# Interface mutations in a minibinder against a type III secretion protein

The starting design was a 90-residue minibinder modelled with two helices lying across a surface of helices, strands and loops on its target, a type III secretion protein from Pectobacteriaceae.

Target sequence (possibly one domain of the protein): MTSTELAAMLERWLNGGTPTLQLDIDGGAVALVRQSSGVACSAAIPLRALPDEPMLARALQLADAAHAQFQDDTAILSLSPQDEQLWLWMRPDADDVMQLCRSLETLLNQRDVWLSLLTPRAKTPVSAPLNLNTLAFLQGERHA

Starting design: SEEEEEEEEEVEVLLARLVRYIKLMNRLFKKRMKELKGGSPEEKERAKKVFDKSIEFMIEQFENNVGGADEEILERLRRKIRRVRRELRR

Backbone model:
Amino acid sequence: MTSTELAAMLERWLNGGTPTLQLDIDGGAVALVRQSSGVACSAAIPLRALPDEPMLARALQLADAAHAQFQDDTAILSLSPQDEQLWLWMRPDADDVMQLCRSLETLLNQRDVWLSLLTPRAKTPVSAPLNLNTLAFLQGERHA
Amino acid sequence: SEEEEEEEEEVEVLLARLVRYIKLMNRLFKKRMKELKGGSPEEKERAKKVFDKSIEFMIEQFENNVGGADEEILERLRRKIRRVRRELRR
Repeated sequence: MTSTELAAMLERWLNGGTPTLQLDIDGGAVALVRQSSGVACSAAIPLRALPDEPMLARALQLADAAHAQFQDDTAILSLSPQDEQLWLWMRPDADDVMQLCRSLETLLNQRDVWLSLLTPRAKTPVSAPLNLNTLAFLQGERHA
Repeated sequence: SEEEEEEEEEVEVLLARLVRYIKLMNRLFKKRMKELKGGSPEEKERAKKVFDKSIEFMIEQFENNVGGADEEILERLRRKIRRVRRELRR
């Protein structure tokens, strides 16, 4: 889905009356909900397995590092009883399609970083004792 | 009615799972606060604020998912959720 296609879809949704918009972006569920306080955006972290206790402990560490990095733009971690998946939530202060698009892009960029950091891999960082969670967020790197 | 009983059972299963998840997250958060005991007051306050927001959104997501339920069911859920919130503030 191109950014132009997303903006058109969001504009139609904002102008329509349906309370929820559900999307699938890069293999992950994305939901937007109209609330009395504004729009809420959420994105599932498409992990291959359900979160276990070690992963949740790591996720809490990452949430702290993410807040230090993104401040008011931080997507908030949650664990859904509905599908038992980790989700990120954001409340953009936006009525404007372009601001909503930017907020959604920010949400998805954070989801991609979360997915990368929570996905097991056989790599050992050189500076492992310090704070890998903060290092990953400070670099702001994405897979490409 | 049978449909109302099935709806109540589904909501009760999700509520039980929500409570279990909140308790698990709280236990893990307390462990993280021990890991931060050498950290600055700012680090501890930030971790607490972030955790509180996570719990709030877990509850909001749940309430949104069951928002079409019967009002009696919703009132009972709200009471149980308030009780959980009080227990977490200790």

Binder helix 1 ran from the target loop containing P81 and Q82 to the helical surface bearing target E53, L56 and D64. Helix 2 crossed target H67 and the strands carrying I76 and W89. All structures and binding effects described here were computed and would need to be confirmed by experiment. Mutations always refer to the binder, and each candidate was made from, and compared with, the best design so far.

(1) The first candidate combined Y21H, V50W and F57L. Y21 had rested on target L79, S80 and P81 and hydrogen-bonded to E84; V50 had touched target A63 and H67, and F57 target I76, W89 and R91. Predicted binding was essentially unchanged, and the mutations were not kept. H21 retained target L79 and E84, W50 reached target L60, I76 and L77, and L57 lost target R91. Added packing by tryptophan may have offset losses at the smaller side chains.

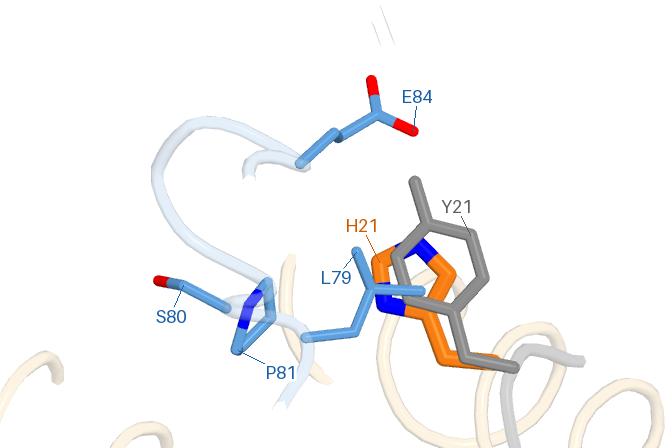
Y21H beside target L79, S80, P81 and E84, with the old side chain gray, the new one orange and target residues blue. Here and below, any dashes link polar atoms that lie close in one sampled model; the text follows the consensus of the predictions, so the two can differ.

(2) L24H and R27N replaced a leucine lying against target E53 and L56 and an arginine salt-bridged to that same glutamate. The candidate scored far below the starting design. H24 touched only target E53, and N27 made no lasting contact. Losing nonpolar packing and a neighboring charge pair together was the likely cause.

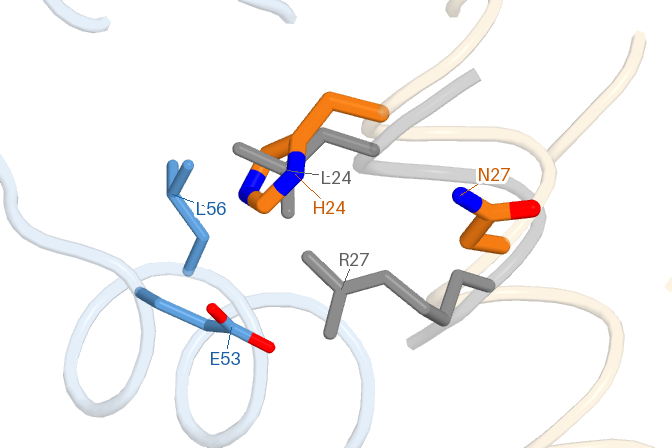
L24H and R27N with target E53 and L56.

(3) L28I, A47V and K53F were introduced together. L28 had contacted target E53, L56 and A57, A47 had grazed target D64, and K53 had leaned on target I76. Predicted binding was reduced. I28 exchanged target E53 for L60, while V47 and F53 found no new partners. Binder E43 came near target D64 and helix 2 lost some strand packing, either of which may have contributed.

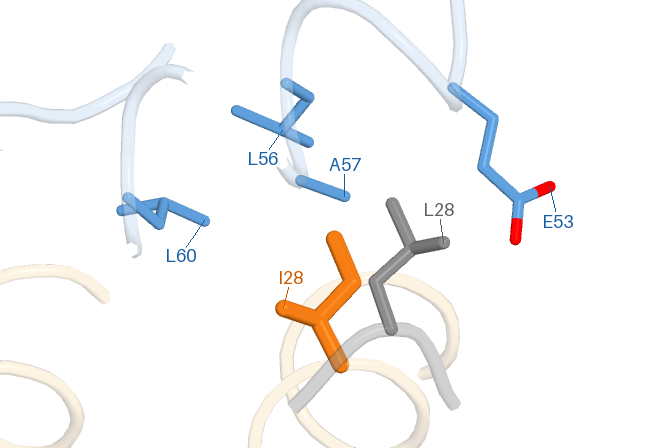
L28I among target E53, L56, A57 and L60.

(4) R17G and R27V removed two arginines. R17 had hydrogen-bonded to the backbone of target P81 and touched E84, while R27 had paired with target E53. The combination was expected to reduce affinity greatly. Neither replacement kept a stable target contact, suggesting that helix 1 had lost polar anchors; glycine may also have destabilized the helix.

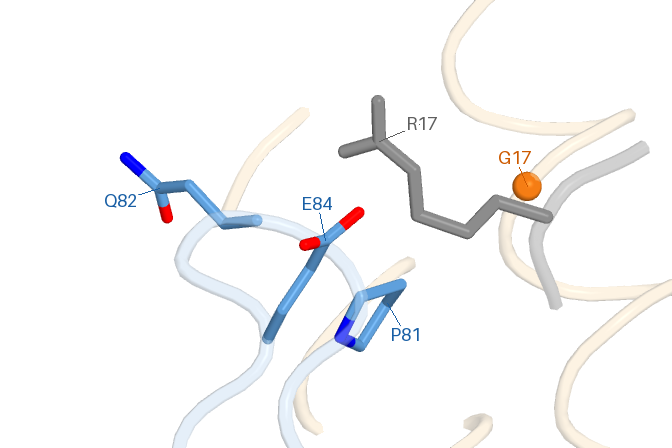
R17G near target P81, Q82 and E84.

(5) L28I was next combined with A47L and N64E. L28 had sat against target E53, L56 and A57, whereas A47 had only brushed target D64, and N64 target Q35 and W89. This candidate ranked much lower. I28 added target L60, L47 met target L60 and D64, and binder R32 left target Q61. These contacts did not readily explain so large a drop.

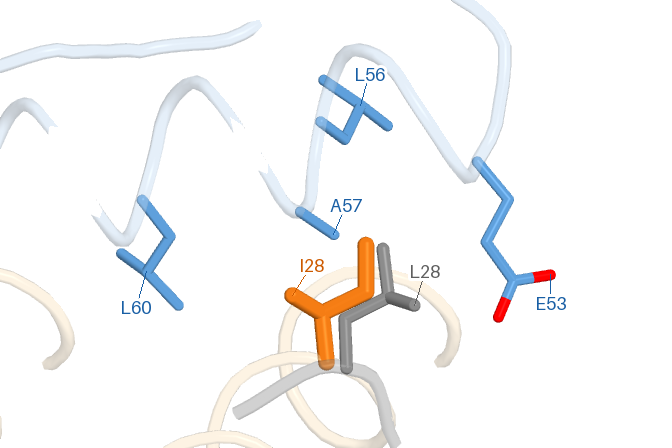
L28I with target E53, L56, A57 and L60.

(6) This candidate carried M25F, L28H and N65Q. M25 had scarcely reached target L56 and L60, L28 had contacted target E53, L56 and A57, and N65 had touched target Q82. Predicted binding improved, and the candidate became the best design so far. In a shifted pose, F25 packed against target L60, S78 and L79; H28 met target L60 and Q61 and hydrogen-bonded to D64; and Q65 hydrogen-bonded to target Q82. Fuller nonpolar packing and new polar pairing plausibly helped, although no single mutation could be credited.

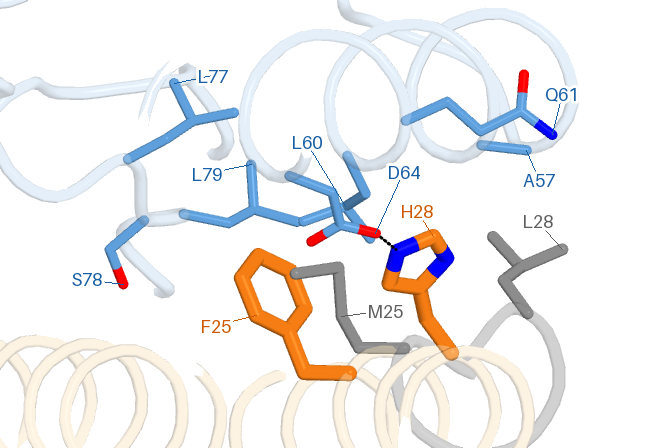
L28H and M25F facing target L60, Q61, D64, S78 and L79.

(7) L18Y and Y21W enlarged two helix 1 residues. Both had touched target P81, and Y21 had also contacted target L79 and S80 and hydrogen-bonded to E84. The candidate scored far below candidate 6. Y18 stayed on target P81, while W21 met target L56, L79 and E84 without the hydrogen bond. Binder H28 also lost target D64, so extra bulk near the loop may have disturbed the seating of the helix.

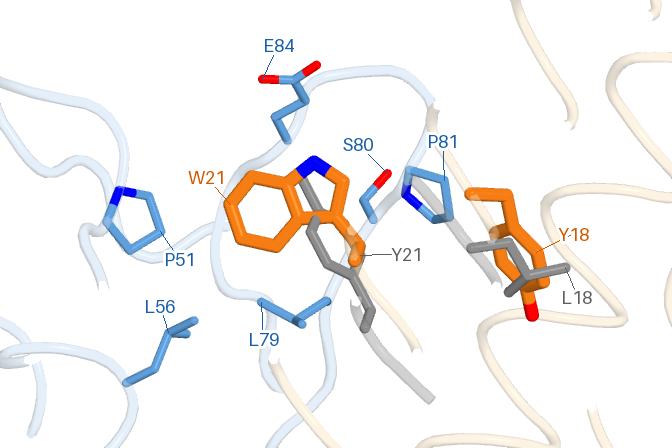
Y21W and L18Y near target L56, L79, P81 and E84.

(8) F25M, S54Y and F57A altered the strand-facing surface. F25 had covered target L60, S78 and L79; S54 had hydrogen-bonded with target L77 and S78 through backbone groups; and F57 had lain on target S78, S80, W87 and W89. Predicted binding was sharply reduced. The pose moved, leaving M25 on target L60, Y54 on target L60 and L77, and A57 on target W89. Tyrosine probably fitted poorly where serine had approached the strand closely, compounding the loss of both phenyl rings.

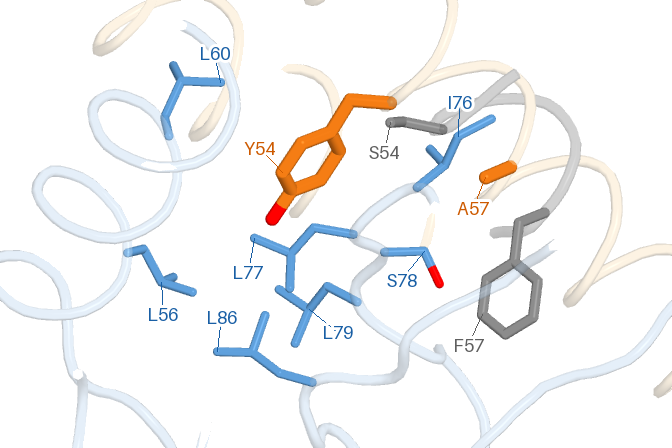
S54Y and F57A with target L60, I76, L77, S78 and L79.

(9) E10R changed a residue with no persistent target contact, and Q61M one that had touched target S80. The candidate ranked higher than candidate 6 and replaced it as the best design so far. M61 kept target S80 and added W87, while binder L14 and R17 gained contacts at the target P81–Q82 loop. Flexible, nonpolar methionine may have suited the tryptophan surface. R10 remained unengaged, although a longer-range charge effect could not be excluded.

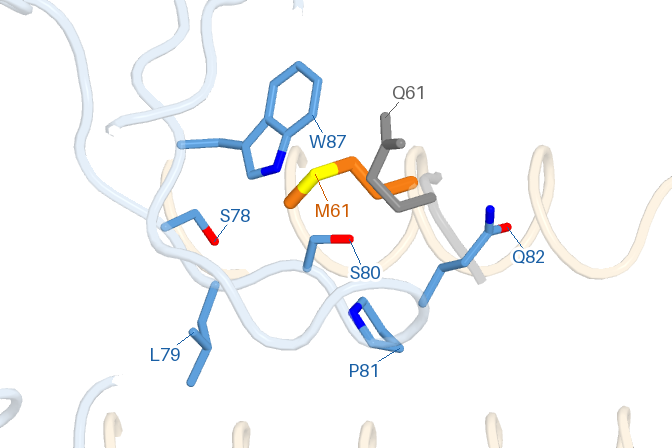
Q61M beside target S78, S80, Q82 and W87.

(10) K53L and F57S replaced a lysine resting on target I76 and W89 and a phenylalanine spanning target S42, S78, W87 and W89. The candidate ranked about level with candidate 9, which was retained. L53 kept target I76, and S57 touched target W89 and hydrogen-bonded to S78. That bond, with new strand packing by binder M58, may have compensated for the missing ring.

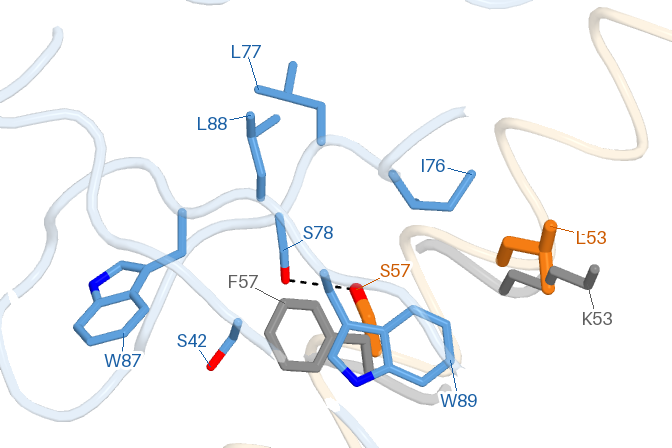
F57S and K53L against target I76, S78, W87 and W89.

(11) R32Q altered an arginine salt-bridged to target D64, and G67R a loop residue without a steady partner. Predicted binding was about the same, and neither mutation was adopted. Q32 hydrogen-bonded to target D64, while R67 stayed free. A neutral polar partner for this aspartate therefore appeared adequate.

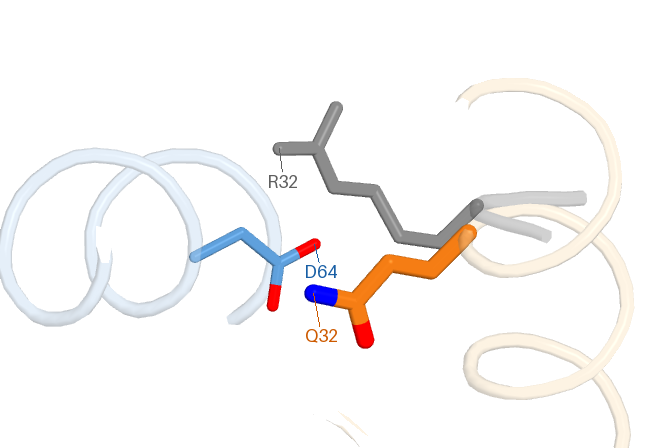
R32Q opposite target D64.

(12) Y21G was paired with R32Q. Y21 had packed against target L79 and P81 and hydrogen-bonded to E84; R32 had formed the salt bridge to target D64. The pair scored below candidate 9. G21 hardly reached target L79, Q32 touched target D64 without a hydrogen bond, and binder R20 lost its salt bridge to target E84. Because R32Q had been tolerated in candidate 11, removal of the tyrosine was the likelier cause.

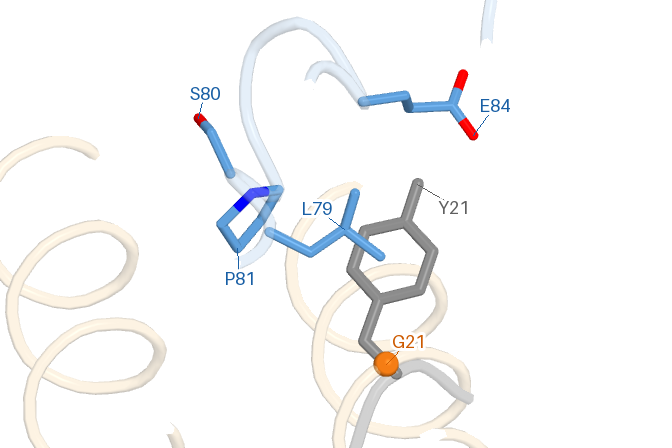
Y21G beside target L79, S80, P81 and E84.

(13) R32W, R46Y and E60V replaced three charged residues. R32 had paired with target D64, R46 had touched target H67 and Q71, and E60 had hydrogen-bonded to target Q35 and paired with R91. A large reduction in affinity was predicted. W32 merely touched target D64, Y46 kept only target H67, and V60 met target V33. The lost salt bridges probably mattered, though their separate costs were unresolved.

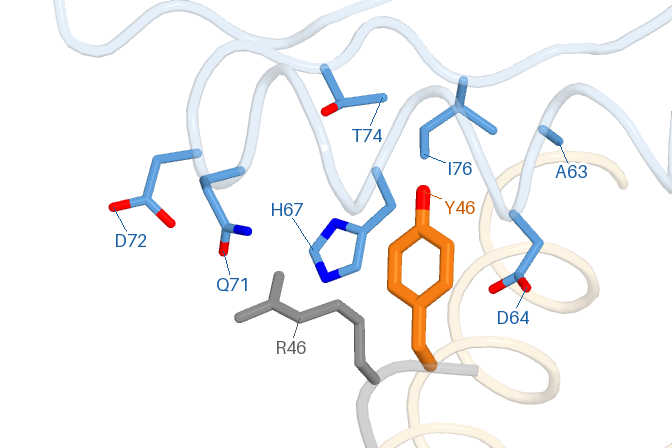
R46Y near target D64, H67 and Q71.

(14) L24I, at a position contacting target E53 and L56, was combined with G67R in the unengaged loop. Predicted binding was effectively unchanged, and candidate 9 stayed in place. I24 kept the same partners and R67 found none, suggesting that either aliphatic isomer could serve at position 24.

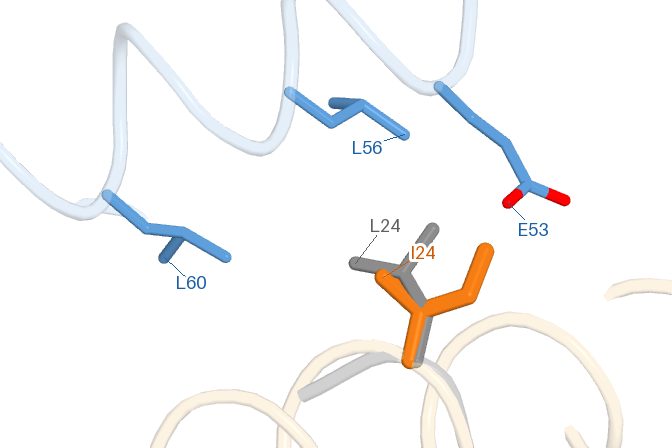
L24I with target E53, L56 and L60.

(15) Y21L and R46K were made together. Y21 had contacted target L79 and P81 and hydrogen-bonded to E84, and R46 had lain along target H67 and Q71. The candidate ranked lower. L21 touched the same residues without the hydrogen bond, while K46 lost target Q71 but bonded to the backbone of target H67. Binder L14 also left the target P81–Q82 loop, so a looser fit there may have contributed.

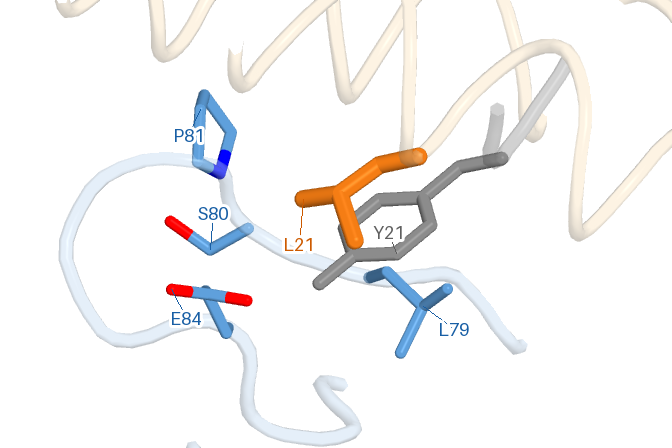
Y21L next to target L79, S80, P81 and E84.

(16) F25Y and F57M changed two phenylalanines, the first contacting target L60, S78 and L79 and the second target S42, S78, W87 and W89. These mutations were expected to reduce affinity. Y25 lost target S78, and M57 retained only target W89. Since candidates with leucine or serine at position 57 had held their rank, a poorly accommodated hydroxyl at position 25 was a plausible but unisolated cause.

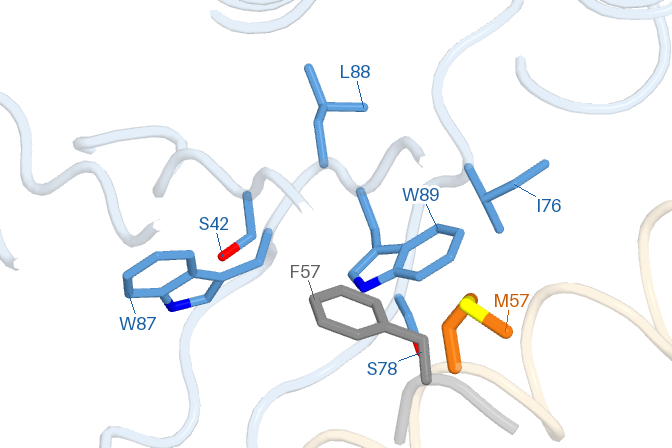
F57M among target S42, S78, W87 and W89.

The best design overall was candidate 9, carrying E10R, M25F, L28H, Q61M and N65Q. It ranked above the starting design, and its interface was predicted with confidence.

Final design: SEEEEEEEERVEVLLARLVRYIKLFNRHFKKRMKELKGGSPEEKERAKKVFDKSIEFMIEMFENQVGGADEEILERLRRKIRRVRRELRR

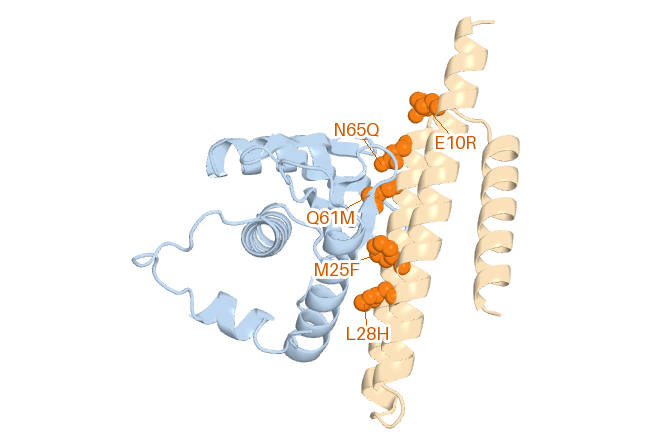
The final complex, with the target pale blue, the binder pale orange and side chains that differ from the start as orange spheres.

The predictions favored a nonpolar center bordered by polar partners for the target's charges. At the center, they supported leucine or isoleucine at binder position 24 against target L56, F25 against target L60 and L79, M61 against target W87, and a small serine at position 54 bonding to the strand backbone. Around it, binder R17, R20 and Y21 engaged target E84, R27 paired with target E53, H28 and R32 with target D64, E60 with target R91, and Q65 with target Q82. Glutamine at position 32 was tolerated, as were histidine at 21 and leucine or serine at 57 in particular combinations.

The predictions disfavored candidates that removed R27, placed glycine, leucine or tryptophan at position 21, or paired I28 with a larger residue at 47. The same held for those that put tyrosine at 25 or 54, or exchanged the charged border for aromatic and aliphatic residues. Because every candidate carried several mutations, these preferences for individual positions remained inferences.